# Substitutions in a helical minibinder against CmpR

The target is the HTH-type transcriptional activator CmpR from Desulfovibrionaceae, possibly a single domain of it.

Target sequence: MNFRQLELFLSLAKTPNISVVAKEHFLTQSAVSVAIKGLEQELRVQLFDRLNRRLSLNSNGRLLLQNLEPVMENFHNVLHSFEGDLLTGILKVGASSTIADYILPQILFEVSDSYNKVTIETVFSNPQAIITKVENGDVDLGLVEKEIPNKLLIYTRLCEDDLIIVSTDEKLAKNGPYDIEDLLDKKWIIRESGAGVRDALEEYMGPLMNKLNVVLELNHTESIKRILHNPNTISCMSPFAIQRELDNGEVFPIEIKGPPISRYFYSVTHKVKYRTRLLDKFEKAVTSYLDTDKLLYRN

Starting binder sequence: SEKEKERERLANEFAKLAIKIFVVQVKLKALAASDDDSEDAKEEDEKLSAEFDKLAEEFNELLEKIKEAWA

Predicted complex (target, then binder):
Amino acid sequence: MNFRQLELFLSLAKTPNISVVAKEHFLTQSAVSVAIKGLEQELRVQLFDRLNRRLSLNSNGRLLLQNLEPVMENFHNVLHSFEGDLLTGILKVGASSTIADYILPQILFEVSDSYNKVTIETVFSNPQAIITKVENGDVDLGLVEKEIPNKLLIYTRLCEDDLIIVSTDEKLAKNGPYDIEDLLDKKWIIRESGAGVRDALEEYMGPLMNKLNVVLELNHTESIKRILHNPNTISCMSPFAIQRELDNGEVFPIEIKGPPISRYFYSVTHKVKYRTRLLDKFEKAVTSYLDTDKLLYRN
Amino acid sequence: SEKEKERERLANEFAKLAIKIFVVQVKLKALAASDDDSEDAKEEDEKLSAEFDKLAEEFNELLEKIKEAWA
């Protein structure tokens, strides 16, 4: 097994024409063919088929391409780590709900404004989808509100996110703090099962969750906000998601007795991922944003 | 040159390690996708996970050598 065999495989997988690949690599067609056959012999599978006098990547070849290409990219990323003082390149970032909607946009703008040779490509989805994209190398960095076990990945805790109970009822807020049991019969509007906020609330409530008067489940935090003006409505949210409304006096935090309803934000990378300078700086920008005074949450 | 020989050696070590990572990673993904909750499956998962962590450590060490050799 040698590096040339893997490079020729990747090239041929993308352009399944031995003549073209041989020309691009300054090799003979027979040298390319021998390298591919050697790789197939060592793996004990065929990676290409010949159908109707055409070379095509088969299912084994697609599996190898999908899993090998992200690993091989690390080699090139290391070699490019010394190219000048300017921050350049493309970083692929996946983020889920709270981070995607309420944290990441300002960071993306600041990076774009500061570094004109940097491109941050983003994908926003649910936590499971983001984690799968990190696993497959489709994104370089994932930012999620929960940890989903995966043996291929590294989770780094970014910060604690203490959820708050919110209402538009100022009198309710001023009469706190409450035992959580005192709020069970309010009209609760909450996120769907599997959302990080929902999971944190369920963990906090334990058996009391069965007694909670849930009148609606909505899968978007902005949708919940649009109906909190209704009488006796209440919800549980990240302060990051509702800070503007809190500052403007449009909603009020409802203090509860006892420990906070807590979760964490995480960054997620693949265990065999080279941490480029761009990735490191972006992750630090996220951490720095989360630690600023304007993001400090007050009762 | 000696520098070119070392770079070629490191690149070939990387290629060997990349294939080992590929094999273990595919096996771990297949176990994760299965509904097999047997003790044999759990033992295989633990074995493969430990092997993957060792390979990841070797991979990171090798990347540092590659960084130095191309510096």
């Amino acid at each position: 097994m040698n590096f040339r065999q893997l490079e020729l495989f990747l090239s041929l997988a993308k352009t399944p024409n031995i003549s073209v690949v041989a020309k691009e690599h300054f090799l003979t067609q027979s040298a390319v063919s021998v390298a591919i056959k050697g790789l197939e012999q060592e793996l004990r599978v065929q990676l290409f088929d010949r159908l109707n006098r055409r070379l095509s990547l088969n299912s084994n070849g697609r599996l190898l391409l999908q899993n090998l290409e992200p690993v091989m990219e690390n080699f090139h990323n290391v070699l490019h780590s010394f190219e000048g003082d300017l921050l350049t390149g493309i970083l692929k970032v996946g983020a889920s709900s709270t981070i995607a909607d309420y944290i990441l946009p300002q960071i993306l703008f600041e990076v774009s404004d500061s570094y004109n040779k940097v491109t941050i490509e983003t994908v926003f989805s649910n936590p499971q989808a983001i984690i799968t994209k990190v696993e497959n190398g489709d994104v370089d960095l994932g930012l999620v509100e929960k940890e989903i076990p995966n043996k291929l990945l590294i989770y780094t805790r970014l910060c604690e996110d203490d959820l708050i109970i919110v209402s538009t009822d100022e009198k309710l807020a001023k009469n706190g703090p409450y035992d959580i049991e005192d709020l069970l019969d309010k009209k609760w509007i909450i996120r769907e099962s599997g959302a990080g906020v929902r999971d944190a609330l369920e963990e906090y409530m334990g058996p009391l969750m069965n007694k909670l008067n849930v009148v609606l489940e909505l899968n978007h935090t902005e949708s919940i906000k649009r109906i909190l003006h209704n009488p006796n409505t209440i919800s549980c949210m990240s302060p990051f998601a509702i800070q503007r409304e809190l500052d403007n006096g449009e909603v009020f935090p409802i203090e509860i007795k006892g420990p906070p309803i807590s979760r964490y934000f995480y960054s997620v990378t693949h265990k065999v991922k080279y941490r480029t300078r761009l990735l490191d700086k972006f992750e630090k920008a996220v951490t720095s944003y989360l630690d600023t005074d304007k993001l400090l949450y007050r009762n | 040159s000696e520098k070119e020989k070392e770079r070629e050696r490191l690149a070939n070590e990387f290629a060997k390690l990349a294939i080992k990572i590929f094999v273990v990673q595919v096996k771990l993904k297949a176990l994760a996708a299965s509904d097999d909750d047997s003790e044999d499956a759990k033992e295989e998962d633990e074995k493969l996970s430990a092997e993957f962590d060792k390979l990841a450590e070797e991979f990171n060490e090798l990347l540092e050598k590659i960084k130095e050799a191309w510096a």

The binder has 71 residues and meets the target with two helices. The site combines a largely hydrophobic surface, including target F3, L6 and the stretch from L63 to F82, with a more polar region around K151, L152 and H270 to Y274. All structures here are computed, as is every verdict on whether binding rises, falls or holds; nothing is measured. Each design is compared with the template, the best binder up to that point.

## Design 1: F14V, F22L and S49R

Binder F14 rests against target F3, M72 and F75, binder F22 against target L63, L64 and N67, and binder S49 hydrogen-bonds to target K151. Changing all three brings a large predicted loss. No reliable bound structure emerges, so the cause cannot be assigned, although valine could leave a cavity and arginine could repel K151.

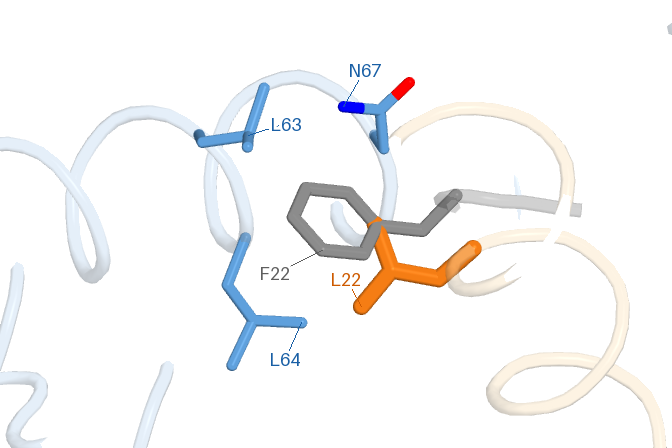
F22L beside target L63, L64 and N67, with the old side chain gray, the new one orange and target residues blue. Each close-up shows one of several predicted models, with close polar atoms joined by dashes; the text counts only contacts that most of the models share.

## Design 2: A15R, D45E and F59W

Binder A15 sits against target N2, F3 and L6, D45 forms a salt bridge with target K151, and F59 contacts target V71, N74 and V272. The variant is a far poorer predicted binder. Its placement is uncertain; crowding by arginine or tryptophan is plausible but untested separately.

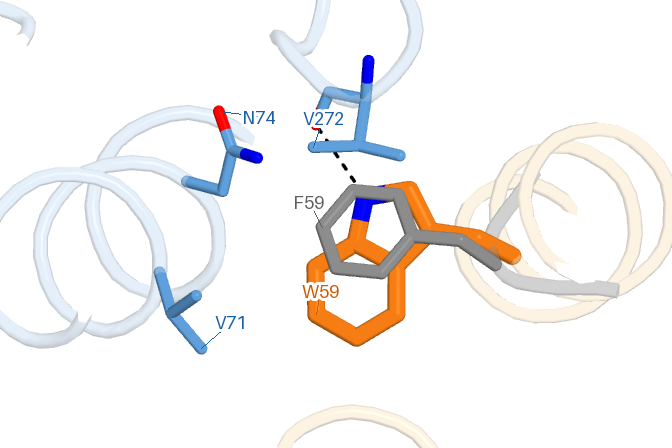
F59W with target V71, N74 and V272.

## Design 3: A11M, I19L and K29G

Binder A11 touches target F3 and F75, and I19 touches target M1 and L6. Binder K29 hydrogen-bonds to target N67 and N136 and lies along E135 and L152. Computed binding goes down sharply. M11 keeps the same neighbours, L19 trades L6 for target L39, E42 and L43, and G29 makes no lasting contact. Binder Q25 also loses its bond to target H270. Losing these polar links and placing glycine in a helix are likely costs, though neither is isolated.

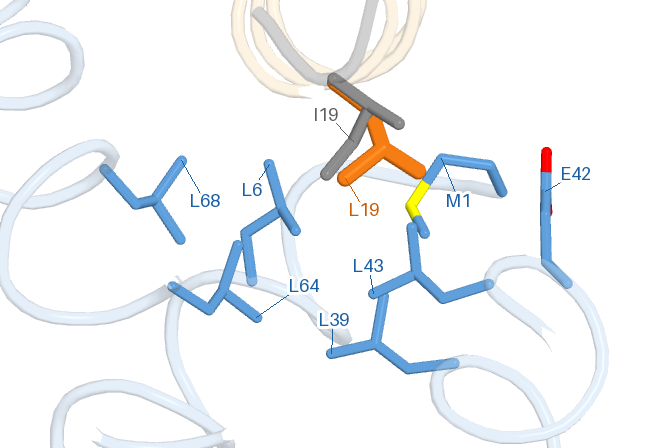
I19L among target M1, L6, L39, E42, L43, L64 and L68.

## Design 4: F14W

This substitution enlarges the binder ring that meets target F3, M72 and F75. Predicted binding is greatly reduced. W14 retains those partners and adds target V71, but binder A56, F59 and W70 lose contact with target K271, N74 and F75, respectively. The larger ring probably pushes the second helix out of its seat.

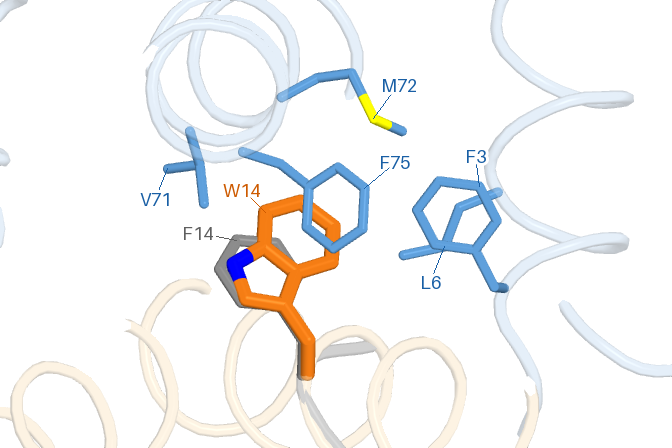
F14W with target F3, L6, V71, M72 and F75.

## Design 5: F14I, D45Q and A71W

Alongside F14 in its hydrophobic pocket, this design replaces binder D45, paired with target K151, and the terminal A71, which touches target F82. The result is a large predicted loss, with no trustworthy model of the complex. Isoleucine may fill the pocket poorly and glutamine cannot form a salt bridge, but the individual effects are unknown.

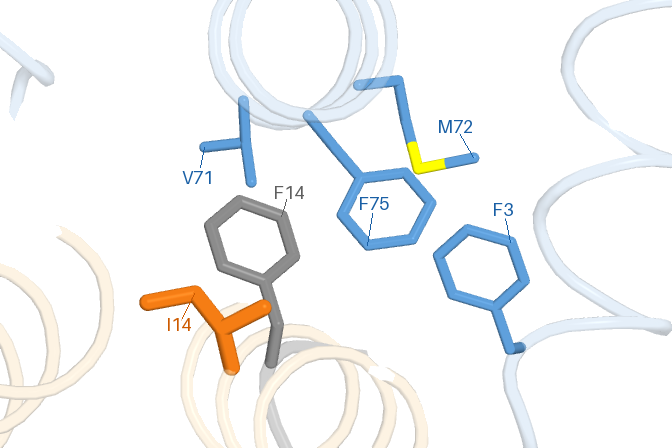
F14I with target F3, V71, M72 and F75.

## Design 6: A15E, Q25K and F59V

Binder A15 lies against the target's N-terminus, Q25 hydrogen-bonds to target N67 and H270, and F59 spans target V71, N74 and V272. Computed binding falls steeply, and the binder finds no convincing position. Glutamate may be too large and charged for alanine's place, while lysine cannot accept hydrogen bonds as glutamine does.

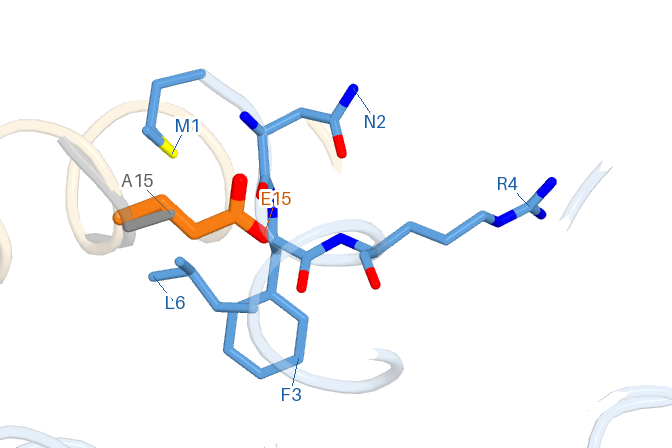
A15E, with the variant laid onto the earlier design's pose, near target M1, N2, F3, R4 and L6.

## Design 7: E46D

Binder E46, on the second helix, has no persistent target partner. With the shorter aspartate, predicted binding is unchanged. D46 forms a salt bridge with target K151, which perhaps adds little because binder D45 already pairs with that lysine. The starting sequence remains the template.

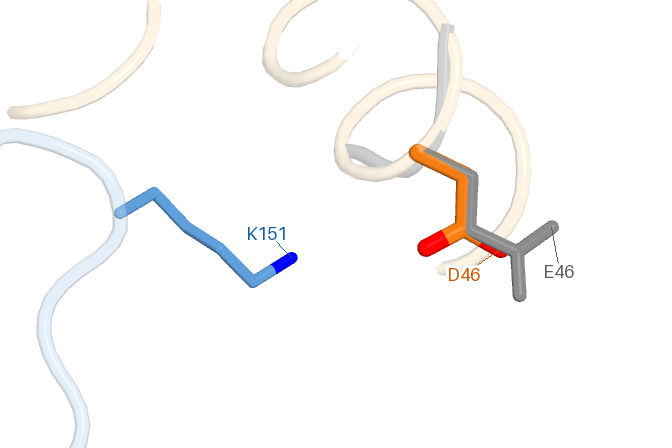
E46D beside target K151.

## Design 8: I21V, E46D and N60H

Binder I21 contacts target V272, E46 has no regular partner, and N60 only grazes target K271. This combination is a better predicted binder and becomes the template, with all three substitutions carried forward. V21 still meets V272, D46 pairs with K151, and H60 hydrogen-bonds to the K271 backbone while leaning on V272. Binder L28 now reaches target L152, and F52 reaches target H270 and V272. Since E46D alone was neutral, the gain probably involves position 21 or 60.

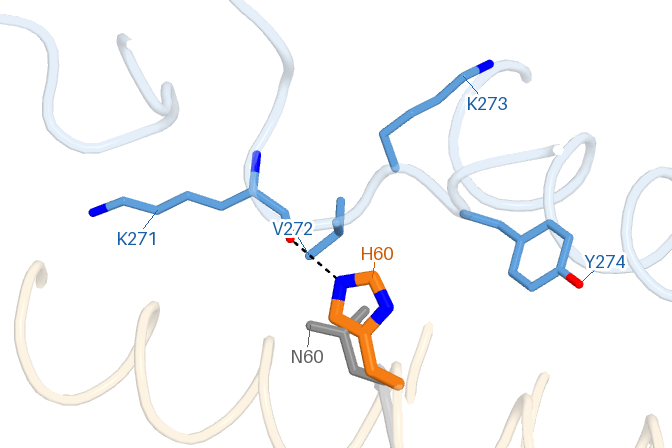
N60H beside target K271, V272, K273 and Y274.

## Design 9: H60N

Restoring asparagine removes the binder histidine that engages the target's K271 backbone and V272. Predicted binding is reduced. N60 merely brushes K271 and K273, and binder K67 and A71 lose target F82. This reversal shows that H60 contributes, probably because its ring offers both a hydrogen bond and a surface for V272. H60 stays.

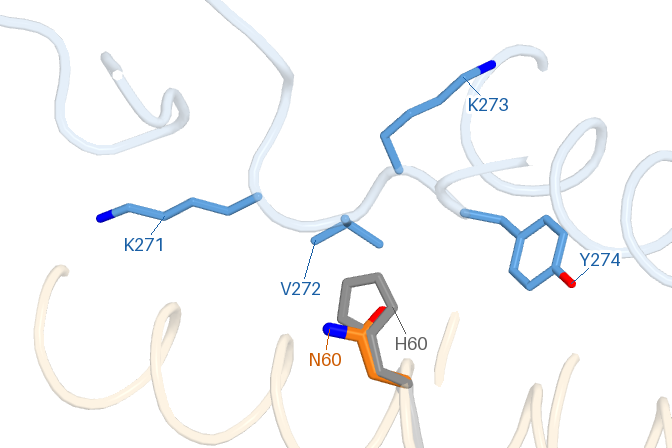
H60N beside target K271, V272, K273 and Y274.

## Design 10: F22V

Binder F22, midway along the first helix, lies against target L63, L64 and N67. Replacing it with valine gives a predicted gain, and V22 joins the template. The smaller side chain contacts target N67 and L68, suggesting that a compact hydrophobic group settles against this helix more easily than a phenyl ring.

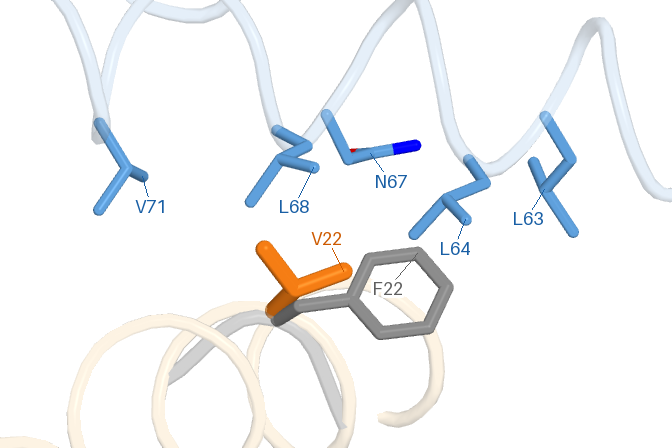
F22V with target L63, L64, N67, L68 and V71.

## Design 11: A15N, A56S and E64D

Binder A15 touches target N2, F3 and L6, A56 touches target K271, and E64 is at the edge of contact with target Y274. Computed binding goes down. N15 hydrogen-bonds to the N2 and F3 backbone and S56 to that of K271, while D64 has no stable partner and binder F14 loses target F3. The new bonds may not repay the cost of burying polar groups and disturbing F14.

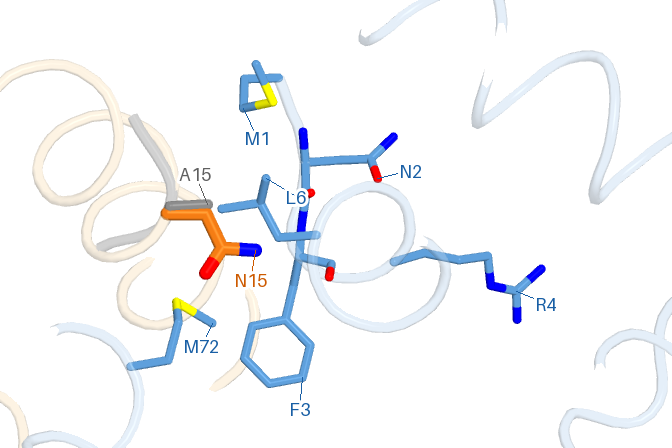
A15N with target M1, N2, F3, R4, L6 and M72.

## Design 12: E64H

Here only binder E64 changes, a residue that scarcely reaches target Y274. Predicted binding holds level, and the template is kept. H64 makes no sustained contact, consistent with a position outside the working interface.

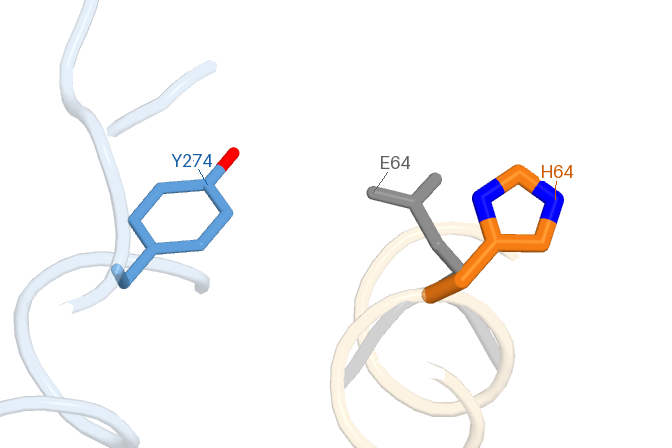
E64H near target Y274.

## Design 13: K16M

Binder K16 lies against target M1. Methionine yields neither a predicted gain nor a loss and is not adopted. M16 only skims M1, so the lysine's charge and contact both appear dispensable.

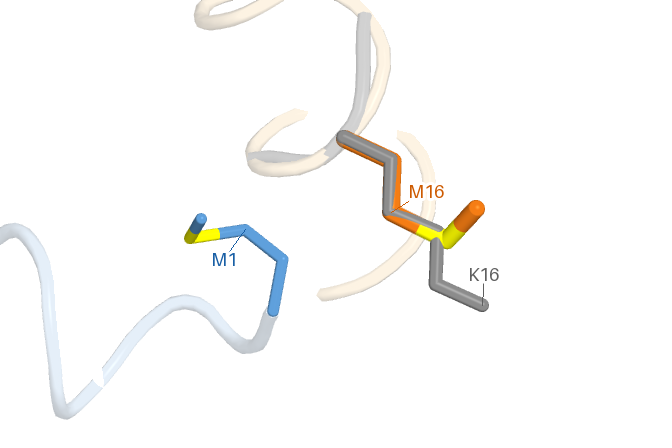
K16M near target M1.

## Design 14: F59M

Methionine replaces the binder ring between target V71, N74 and V272. Computed binding stays about the same, and the template keeps F59. M59 touches V71 and V272 only lightly, but binder F14 now reaches V71, which may compensate. An aromatic residue is apparently not essential here.

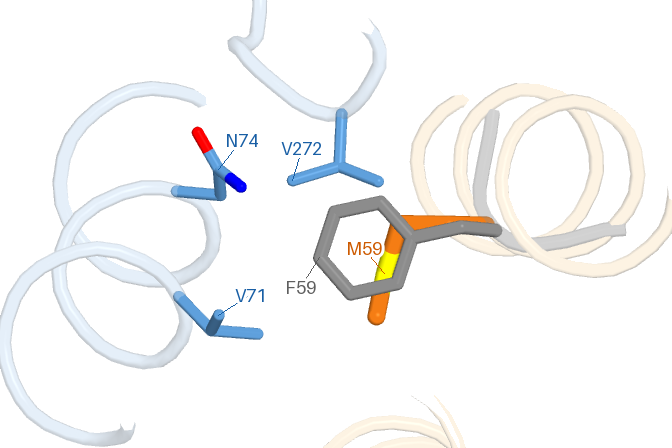
F59M with target V71, N74 and V272.

## Design 15: V21W, F52W and H60F

Binder V21, F52 and H60 all contact target V272. F52 also meets target L152, H270 and K271, and H60 bonds to the K271 backbone. The design is a much poorer predicted binder. All three new rings still touch V272, but W52 loses H270 and F60 cannot make the backbone bond. The links from binder K29 to target N136 and from binder D46 to target K151 also disappear, suggesting that the combined bulk distorts the fit.

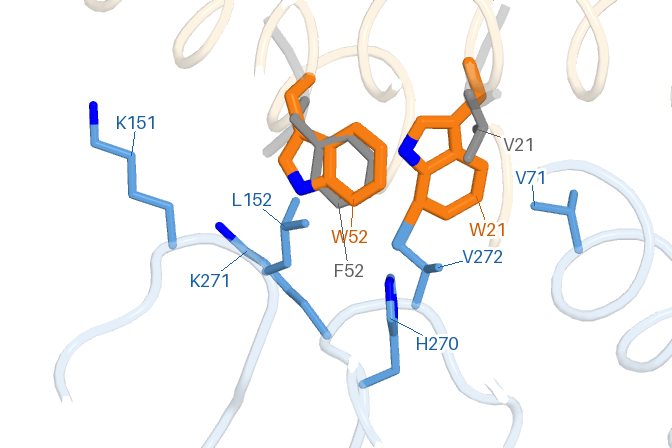
F52W and V21W with target V71, K151, L152, H270, K271 and V272.

## Design 16: N12F, K16V and F59Y

Binder N12 touches target N2 and hydrogen-bonds to the F3 backbone, K16 touches target M1, and F59 contacts target V71, N74 and V272. Predicted binding is reduced. Y59 adds hydrogen bonds to N74 and the V71 backbone, but F12 gives up the F3 bond, V16 hardly reaches M1, and binder A11 loses target F75. A looser hold near the target's N-terminus may outweigh the tyrosine's bonds.

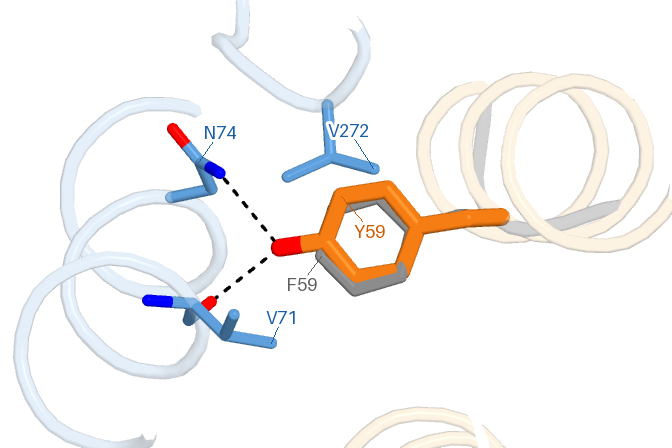
F59Y with target V71, N74 and V272.

## What the target wants from a binder

The best overall is design 10, which carries I21V, F22V, E46D and N60H. It is a far better predicted binder than the starting sequence, and its interface is modelled with confidence.

Final binder sequence: SEKEKERERLANEFAKLAIKVVVVQVKLKALAASDDDSEDAKEEDDKLSAEFDKLAEEFHELLEKIKEAWA

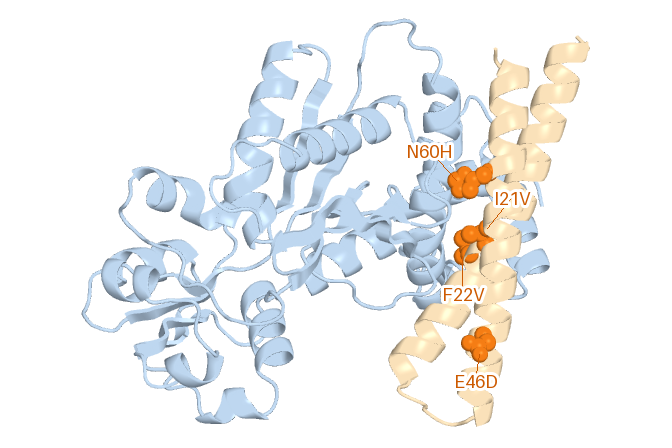
The final complex, with the target pale blue, the binder pale orange and side chains that differ from the start as orange spheres.

The predictions favor phenylalanine at binder position 14, against target F3, M72 and F75, a compact valine at 22, against target N67 and L68, and histidine at 60, bonded to the target's K271 backbone. Position 59 accepts phenylalanine or methionine, while 16 and 64 tolerate the single substitutions tried.

Other preferences rest on combined substitutions or modelled contacts and are less certain. The binder's A11 and A15 appear best kept small, and N12, Q25 and K29 kept as hydrogen-bond partners. Its D45 and D53 complement target K151 and K271, while F52 covers target L152 and V272, and L63, I66 and W70 cover the surface around target F75 and V78.

The predictions disfavor tryptophan at 14, several bulky rings crowded around target V272, and changes that strip away existing hydrogen bonds. Added polar contacts do not by themselves ensure a predicted gain; they seem most useful when the surrounding fit is preserved.